The binder covers a largely hydrophobic surface on a polyketide cyclase from Paenibacillus. On one side, a helical stretch presents methionine, valine, tyrosine and tryptophan side chains. On the other, strands and loops offer more nonpolar residues, along with backbone groups available for hydrogen bonding.

The target sequence is: MKHHYLFVSSWTIGTPREQLWELADHIENIDFWDNVNFEKVEQGSGPEGIGDVFRCTFKTKMLFRLSILLKVTDKQKPDQFTLEVEGPLSGIGTCFMSKTDDGQSTMLRCEWKVRIHHRLLRTANRAMRPVYIWSHDKVMDEGVYGLARQLNAEVTNAHHETTIYR

The starting design is a helical minibinder of 89 residues: SNEEGMRLFRKAVHKIPKGIRKKLLRIGIKFLKEAKNNPDFNVNNYHPPDLDAKESRLFLQVVFFAILVILAGGDIDEAIAFLEELLAE

Co-folded model of the target and the binder:
């Protein structure tokens, strides 16, 4: 049964790339989901926060806590950064930022290559795959919309594409 | 709005044989009501009673959908109402 996912998402955000980078680089100060918290749990030994580990906790009002660990493994300011994911999901996420010709907007592309380890997710049959993809795309959109709102920026050209493989 | 997610879940759930589907929906509803009353509830530690391995697997899928609905901007009462609607079908 296939259990690897490649999620590719992209948006155009109406803010200069440097402003988007600076906000994303201080993710622990962002409050763009009411039910998501980021807490630095390990200070990296590398320059500019490489090696930092954050605990990302999804906390619904009344249901549960789900936590993942995000380790910053690479930064190429202001072009891209790479995160290693551990927890119920494991894998690598890379976000690429490129500027538009006039420098007033940023094209953001995020690629997540993850393997599912969580019993809730790992046993999903083919019928549930569209639900999982929809959920991922929804969470990514809500995060980007929240980030853009904090920057007073518009989001356009949202696009999502998912490949499931062995 | 989480209508697309609910539509996809309804389609997926209707592929489960009706008898098993209704059993899992009842257990899922009970689970969500229990979680509603416990704000520190952790689904990773929940062990539903009296389920075999296959039923436990399907139960986890029902519960996980309810979580996805909540994460996508729904709330737990909406998730419970949706599962109750599916149970009546």
């Amino acid at each position: 049964m296939k259990h690897h996912y490649l999620f590719v998402s992209s948006w155009t955000i109406g803010t200069p790339r440097e402003q988007l980078w600076e906000l994303a680089d201080h993710i622990e100060n962002i409050d763009f989901w009411d039910n998501v918290n980021f807490e630095k749990v390990e200070q990296g030994s590398g320059p500019e926060g490489i090696g930092d580990v954050f605990r990302c906790t999804f906390k619904t009002k009344m249901l549960f806590r789900l936590s993942i660990l995000l380790k910053v493994t690479d930064k190429q300011k202001p072009d891209q950064f790479t995160l290693e994911v551990e927890g119920p999901l494991s894998g690598i996420g890379t976000c690429f930022m490129s500027k538009t010709d006039d420098g007033q907007s940023t094209m953001l592309r995020c690629e997540w290559k993850v393997r599912i380890h969580h019993r809730l997710l790992r046993t999903a049959n083919r019928a549930m795959r569209p639900v999982y993809i929809w959920s991922h795309d929804k969470v990514m959109d809500e995060g980007v919309y929240g980030l853009a709102r904090q920057l007073n920026a518009e989001v356009t050209n949202a696009h999502h594409e998912t490949t499931i493989y062995r | 709005s989480n209508e697309e997610g609910m539509r996809l879940f309804r389609k997926a759930v209707h592929k489960i044989p009706k008898g098993i589907r209704k059993k899992l929906l009842r257990i899922g509803i009970k689970f969500l009501k229990e979680a509603k009353n416990n704000p520190d509830f952790n689904v990773n530690n929940y062990h539903p009673p009296d389920l075999d391995a296959k039923e436990s697997r399907l139960f986890l899928q029902v519960v996980f959908f309810a979580i996805l609905v909540i994460l996508a901007g729904g709330d737990i009462d909406e998730a419970i109402a949706f599962l109750e609607e599916l149970l009546a079908e």

All structures and outcomes here are computed rather than measured, with each effect reflecting how a structure prediction model rates the interface. Each step makes one change to the binder and is compared with the best design so far.

## Step 1: Ile70Gln

Ile70, in the binder's third helix, rests against target Thr60 and Leu63. Changing it to glutamine is predicted to boost binding greatly, and the change is kept.

Gln70 still touches Thr60, hydrogen-bonds to the backbone of target Lys61, and uses its own backbone to bond with target Asn35. These polar contacts may help, although the whole binder also shifts, so the gain need not be purely local.

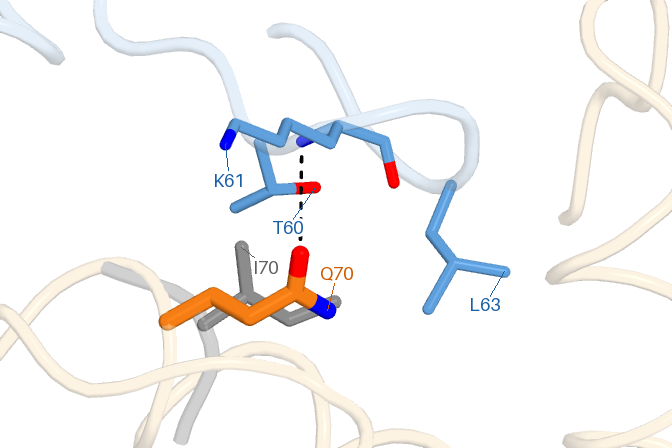
Ile70Gln beside target Thr60, Lys61 and Leu63, with the old side chain in gray, the new one in orange and target residues in blue. Each close-up shows one of several predicted models, with close polar atoms joined by dashes; a bond that most other predictions lack is treated as absent in the text.

## Step 2: Gln70Leu

The new Gln70, with its links to target Asn35, Thr60 and Lys61, becomes leucine. Predicted affinity falls sharply, so glutamine stays. Leucine touches target Thr60 and Leu63 just as isoleucine does and makes neither hydrogen bond, suggesting a return to the less favorable starting arrangement.

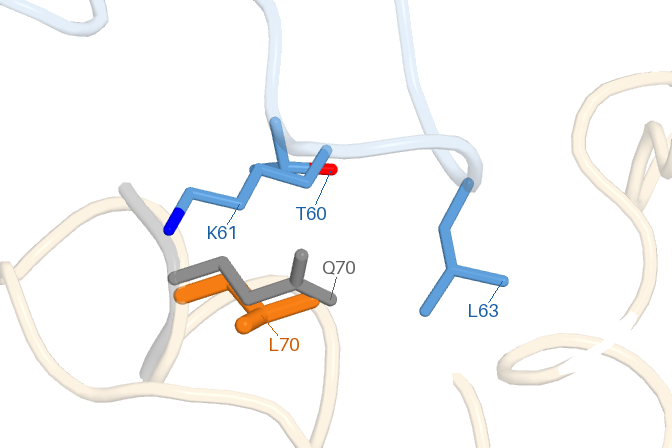
Gln70Leu with target Thr60, Lys61 and Leu63.

## Step 3: Asn2Met

Asn2, at the start of the binder's first helix, lies against target Trp134. With methionine here, the modelled interface deteriorates badly, and the change is dropped. Met2 only grazes the tryptophan, the binder shifts, and binder Leu68 loses contact with target Val131. The cost may come from disturbed packing beyond the changed residue.

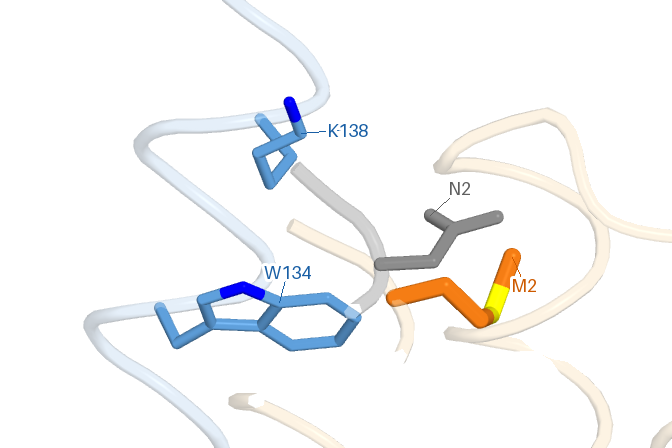
Asn2Met near target Trp134 and Lys138.

## Step 4: Pro39Ile

Pro39 sits in a binder loop, just brushing target Met62. Isoleucine is predicted to boost binding and is carried forward. It makes only a glancing contact of its own, with target Leu63, so the contacts do not explain the gain. Removing proline's backbone constraint might let the loop settle differently.

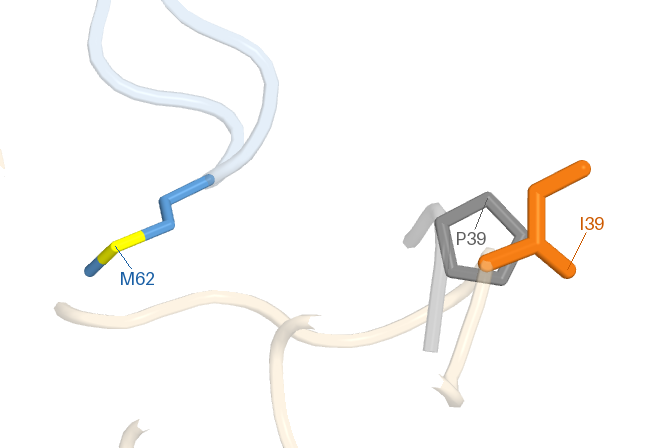
Pro39Ile next to target Met62.

## Step 5: Leu71Glu

Leu71, in the binder's third helix, nestles against target Thr60 and Phe64. Glutamate makes predicted affinity fall steeply, and leucine stays. Glu71 keeps the threonine contact but loses the aromatic ring, while binder Leu68 loses its backbone hydrogen bond to target Ser135. A charged group is probably costly to bury in this partly nonpolar spot.

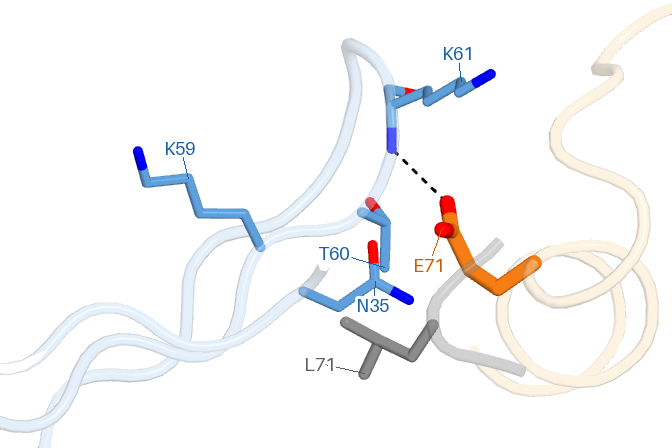
Leu71Glu with target Asn35, Lys59, Thr60 and Lys61, the old binder overlaid on the new pose.

## Step 6: Ala12Ile

Ala12, in the binder's first helix, touches target Ala127. Isoleucine leaves predicted binding about the same and is not adopted. The larger side chain also reaches target Met128, but binder Leu8 loses target Trp134, so gains and losses may cancel.

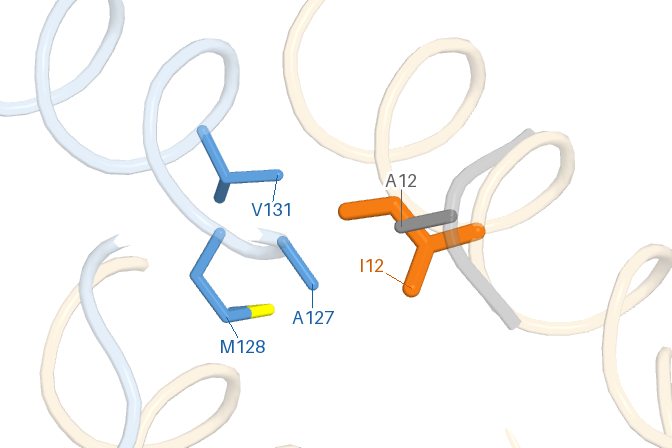
Ala12Ile facing target Ala127, Met128 and Val131.

## Step 7: Ile67Asn

Ile67, in the binder's third helix, leans on target Phe64. Asparagine is predicted to diminish binding greatly, so isoleucine remains. Asn67 still touches the ring and adds a hydrogen bond to target Thr60. That bond apparently cannot repay the cost of placing a polar amide in hydrophobic surroundings.

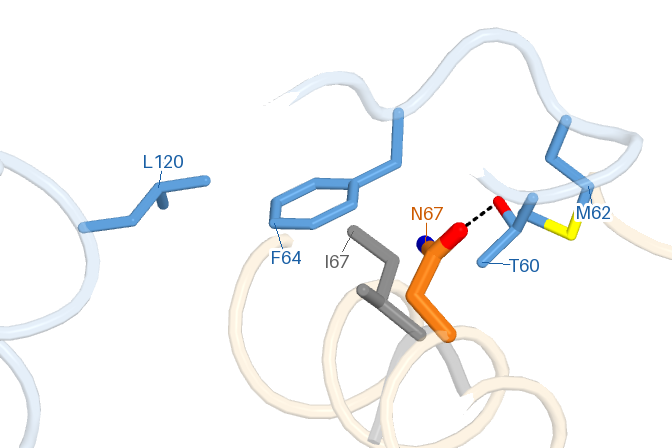
Ile67Asn among target Thr60, Met62, Phe64 and Leu120.

## Step 8: Asn44Trp

Binder loop residue Asn44 makes faint contact with target Arg119. With tryptophan in its place, the modelled interface deteriorates severely, and the change is discarded.

Trp44 reaches target Leu66 and Pro88 and hydrogen-bonds to the backbone of target Ser67. The binder also moves, and its Leu68 loses target Val131 and Tyr132. The bulky ring seems to gain peripheral contacts at the expense of central ones.

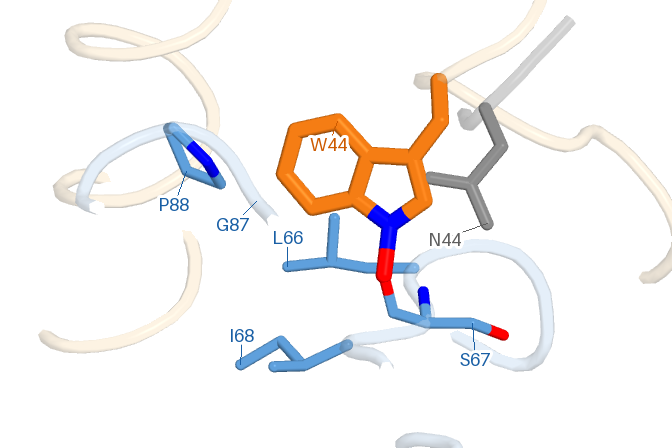
Asn44Trp with target Leu66, Ser67 and Pro88, the old binder overlaid on the new pose.

## Step 9: Leu71Ile

Binder Leu71, still against target Thr60 and Phe64, becomes its isomer isoleucine. Predicted affinity falls a long way, and leucine is retained. Ile71 finds no lasting contact, the binder shifts, and its Leu68 loses packing with target Val131 and Tyr132 and the bond to Ser135. Shape appears to matter as well as hydrophobicity, since isoleucine branches closer to the backbone.

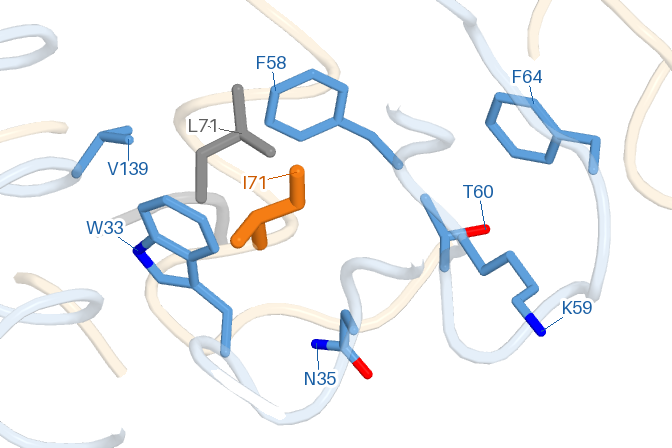
Leu71Ile amid target residues including Phe58, Thr60, Phe64 and Val139.

## Step 10: Val69Phe

Val69, in the binder's third helix, scarcely reaches target Trp134. With phenylalanine, the modelled interface improves, giving a new best design so far. Phe69 lies against the tryptophan, probably because its larger aromatic side chain spans a gap that valine cannot. Binder Phe64 also gains contacts with target Leu120 and Met128, while binder Asn2 leaves Trp134.

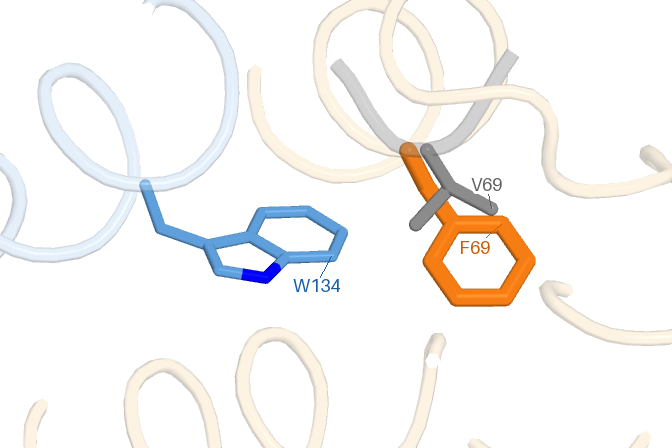
Val69Phe beside target Trp134.

## Step 11: Arg57Glu

Arg57, in the binder's third helix, has no consistent partner on the target. Reversing its charge with glutamate leaves predicted affinity essentially level, and arginine stays. Glu57 finds no partner either, which likely explains the indifference.

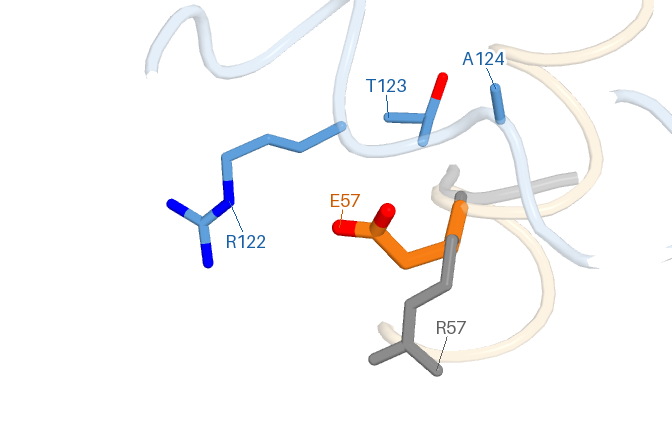
Arg57Glu with target Arg122, Thr123 and Ala124.

## Step 12: Phe64Gln

The binder's own Phe64, in its third helix, sits against target Leu120 and Met128. Predicted affinity rises with glutamine, and the change is kept.

Gln64 hydrogen-bonds to the backbones of target Leu120 and Thr123, and both bonds to and rests against target Tyr132. An amide can donate and accept hydrogen bonds, which plausibly suits this cluster of polar groups. Elsewhere, binder Asn2 gains a bond to target Lys138, and binder Val43 pairs backbone to backbone with target Met62.

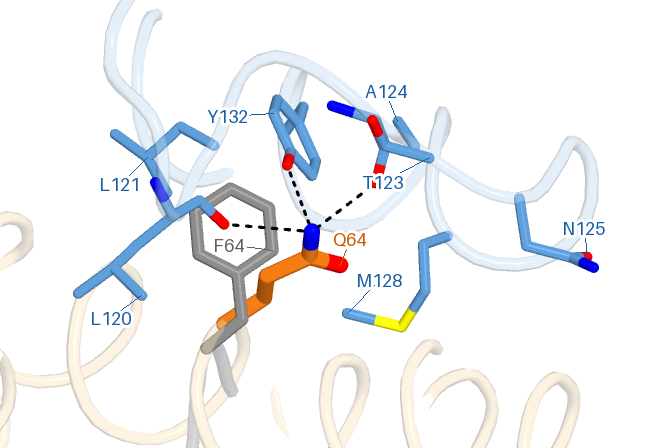
Phe64Gln among target residues including Leu120, Thr123, Met128 and Tyr132.

## Step 13: Glu4Lys

Glu4, in the binder's first helix, lies along target Trp134. Lysine makes no real difference to predicted binding and is not kept. It touches the same ring, suggesting that this contact does not depend on the sign of the charge.

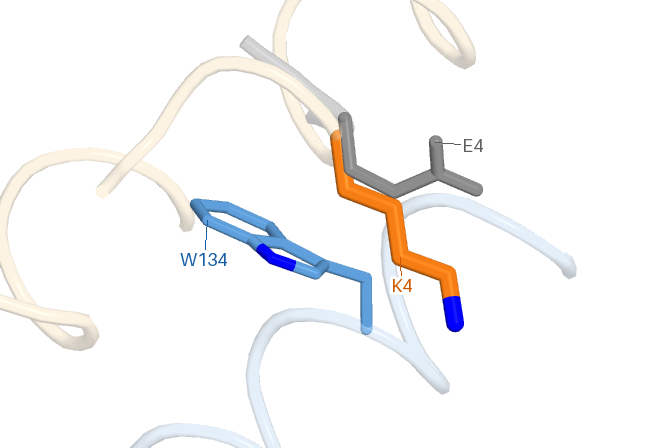
Glu4Lys alongside target Trp134.

## Step 14: Phe65Gln

Phe65, in the binder's third helix, lightly touches target Met128 and Val131. Glutamine is predicted to diminish binding strongly, so phenylalanine stays.

Gln65 contacts Met128 and new hydrogen bonds form nearby, but binder Val43 loses its hold on target Met62, and binder Asn2 its bond to target Lys138. The ring may support the binder's shape or placement more than its light contacts imply.

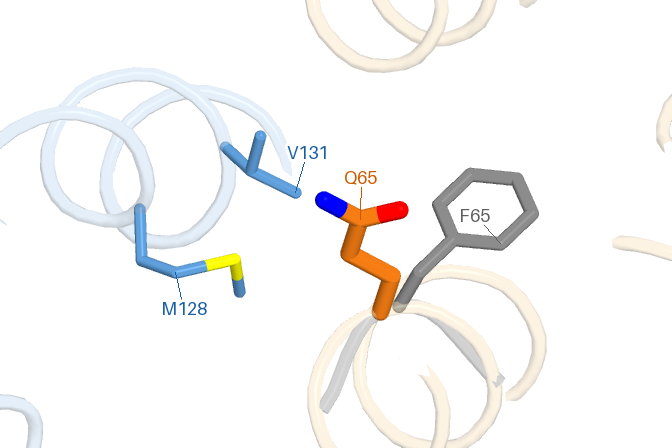
Phe65Gln near target Met128 and Val131.

## Step 15: Ser1Leu

Ser1, at the binder's tip, hydrogen-bonds through its backbone to target Trp134. With leucine, predicted affinity holds about steady, and serine is retained. Leu1 merely skims target Lys138. The Asn2 and Val43 contacts lost in the previous step vanish here too, so their loss alone is unlikely to explain that step's fall.

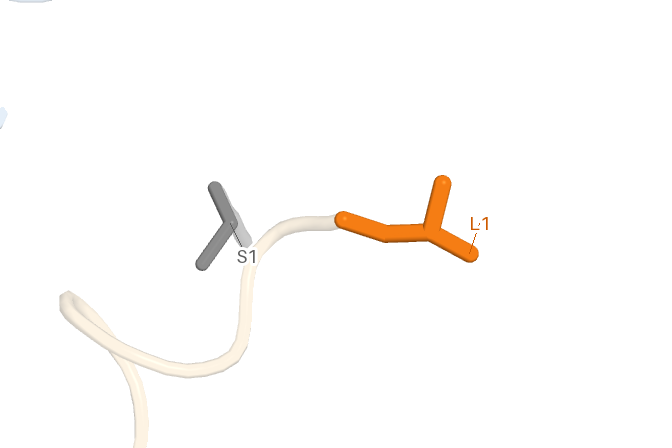
Ser1Leu with the old binder overlaid on the new pose and no target residue close enough to draw.

## Step 16: Glu4Asp

Binder Glu4, still against target Trp134, is shortened to aspartate. The modelled interface rates about the same, and glutamate stays. Asp4 hardly reaches the ring, which suggests that this contact contributes little.

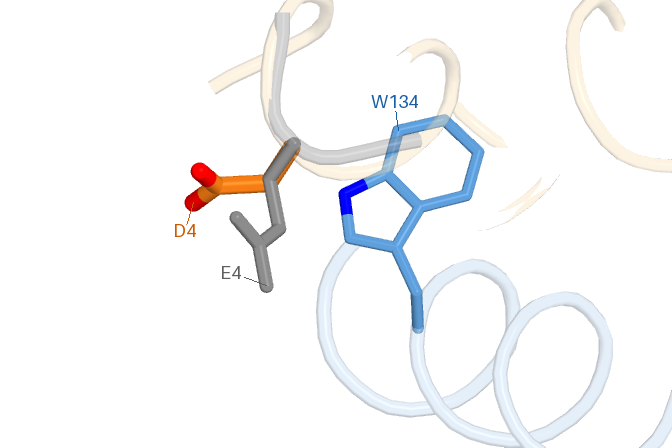
Glu4Asp with target Trp134.

## Step 17: Gln70Met

In the best design so far, binder Gln70 rests on target Thr60 and no longer shows its earlier hydrogen bonds. Methionine leaves predicted binding roughly unchanged and is not adopted. It touches target Thr60 and Met62, while binder Ala66 loses Met62, perhaps an even trade.

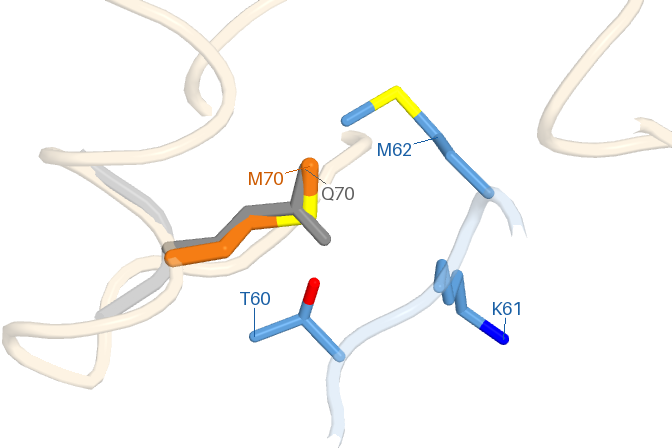
Gln70Met beside target Thr60, Lys61 and Met62.

## Step 18: Gln70Phe

Binder Gln70, on target Thr60, now becomes phenylalanine. Predicted affinity scarcely moves, and glutamine remains. The ring spreads across target Thr60, Lys61 and Met62, so polarity seems unnecessary at this stage. The two disfavored residues, isoleucine and leucine, both touch target Leu63 instead, though they appear in an earlier design and are not directly comparable.

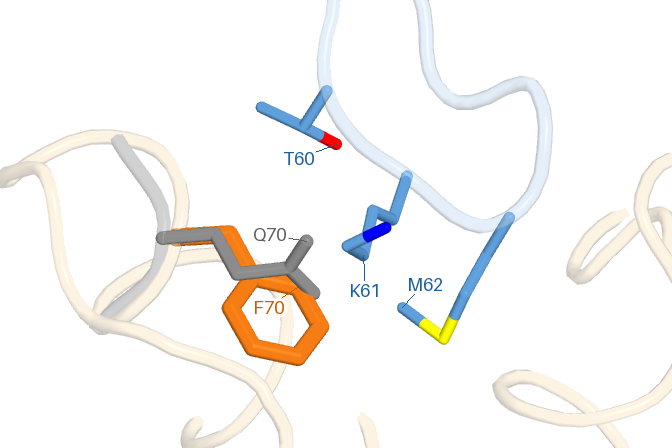
Gln70Phe beside target Thr60, Lys61 and Met62.

## The resulting design

The best design overall carries Pro39Ile, Phe64Gln, Val69Phe and Ile70Gln. Its predicted binding is far better than that of the start, and its interface is modelled with confidence.

Its sequence is: SNEEGMRLFRKAVHKIPKGIRKKLLRIGIKFLKEAKNNIDFNVNNYHPPDLDAKESRLFLQVVQFAILFQLAGGDIDEAIAFLEELLAE

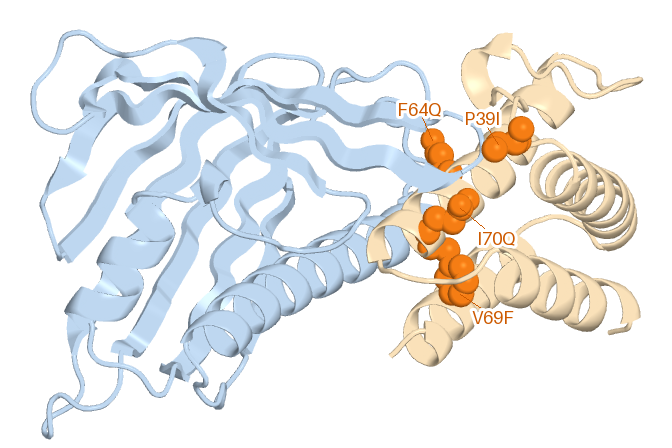
The whole final complex, with the target in pale blue, the binder in pale orange and side chains that differ from the start as orange spheres.

## What this target wants from a binder

The predictions favor an interface built around the binder's third helix, with a closely fitted hydrophobic center. Binder Ile67 meets target Phe64, Leu120 and Leu121, and binder Leu71 meets target Phe58 and Thr60. Binder Leu68 lies against target Val131, Tyr132 and Ser135. It is never changed itself, but several large predicted losses coincide with disruption of its contacts.

Around that center, the predictions favor phenylalanine at binder position 69, against target Trp134, and at position 65. They prefer glutamine at 64, where its amide has several partners, and isoleucine over proline at 39, for unclear reasons. Position 70 does well with glutamine and, in the final setting, tolerates methionine or phenylalanine. Positions 1, 4, 12 and 57 are indifferent to the changes tried.

The predictions argue against the polar replacements tried at binder positions 65, 67 and 71, isoleucine at 71, and isoleucine or leucine at 70. They also disfavor methionine at 2 and tryptophan at 44, larger side chains at the rim that shift the binder and loosen its central packing.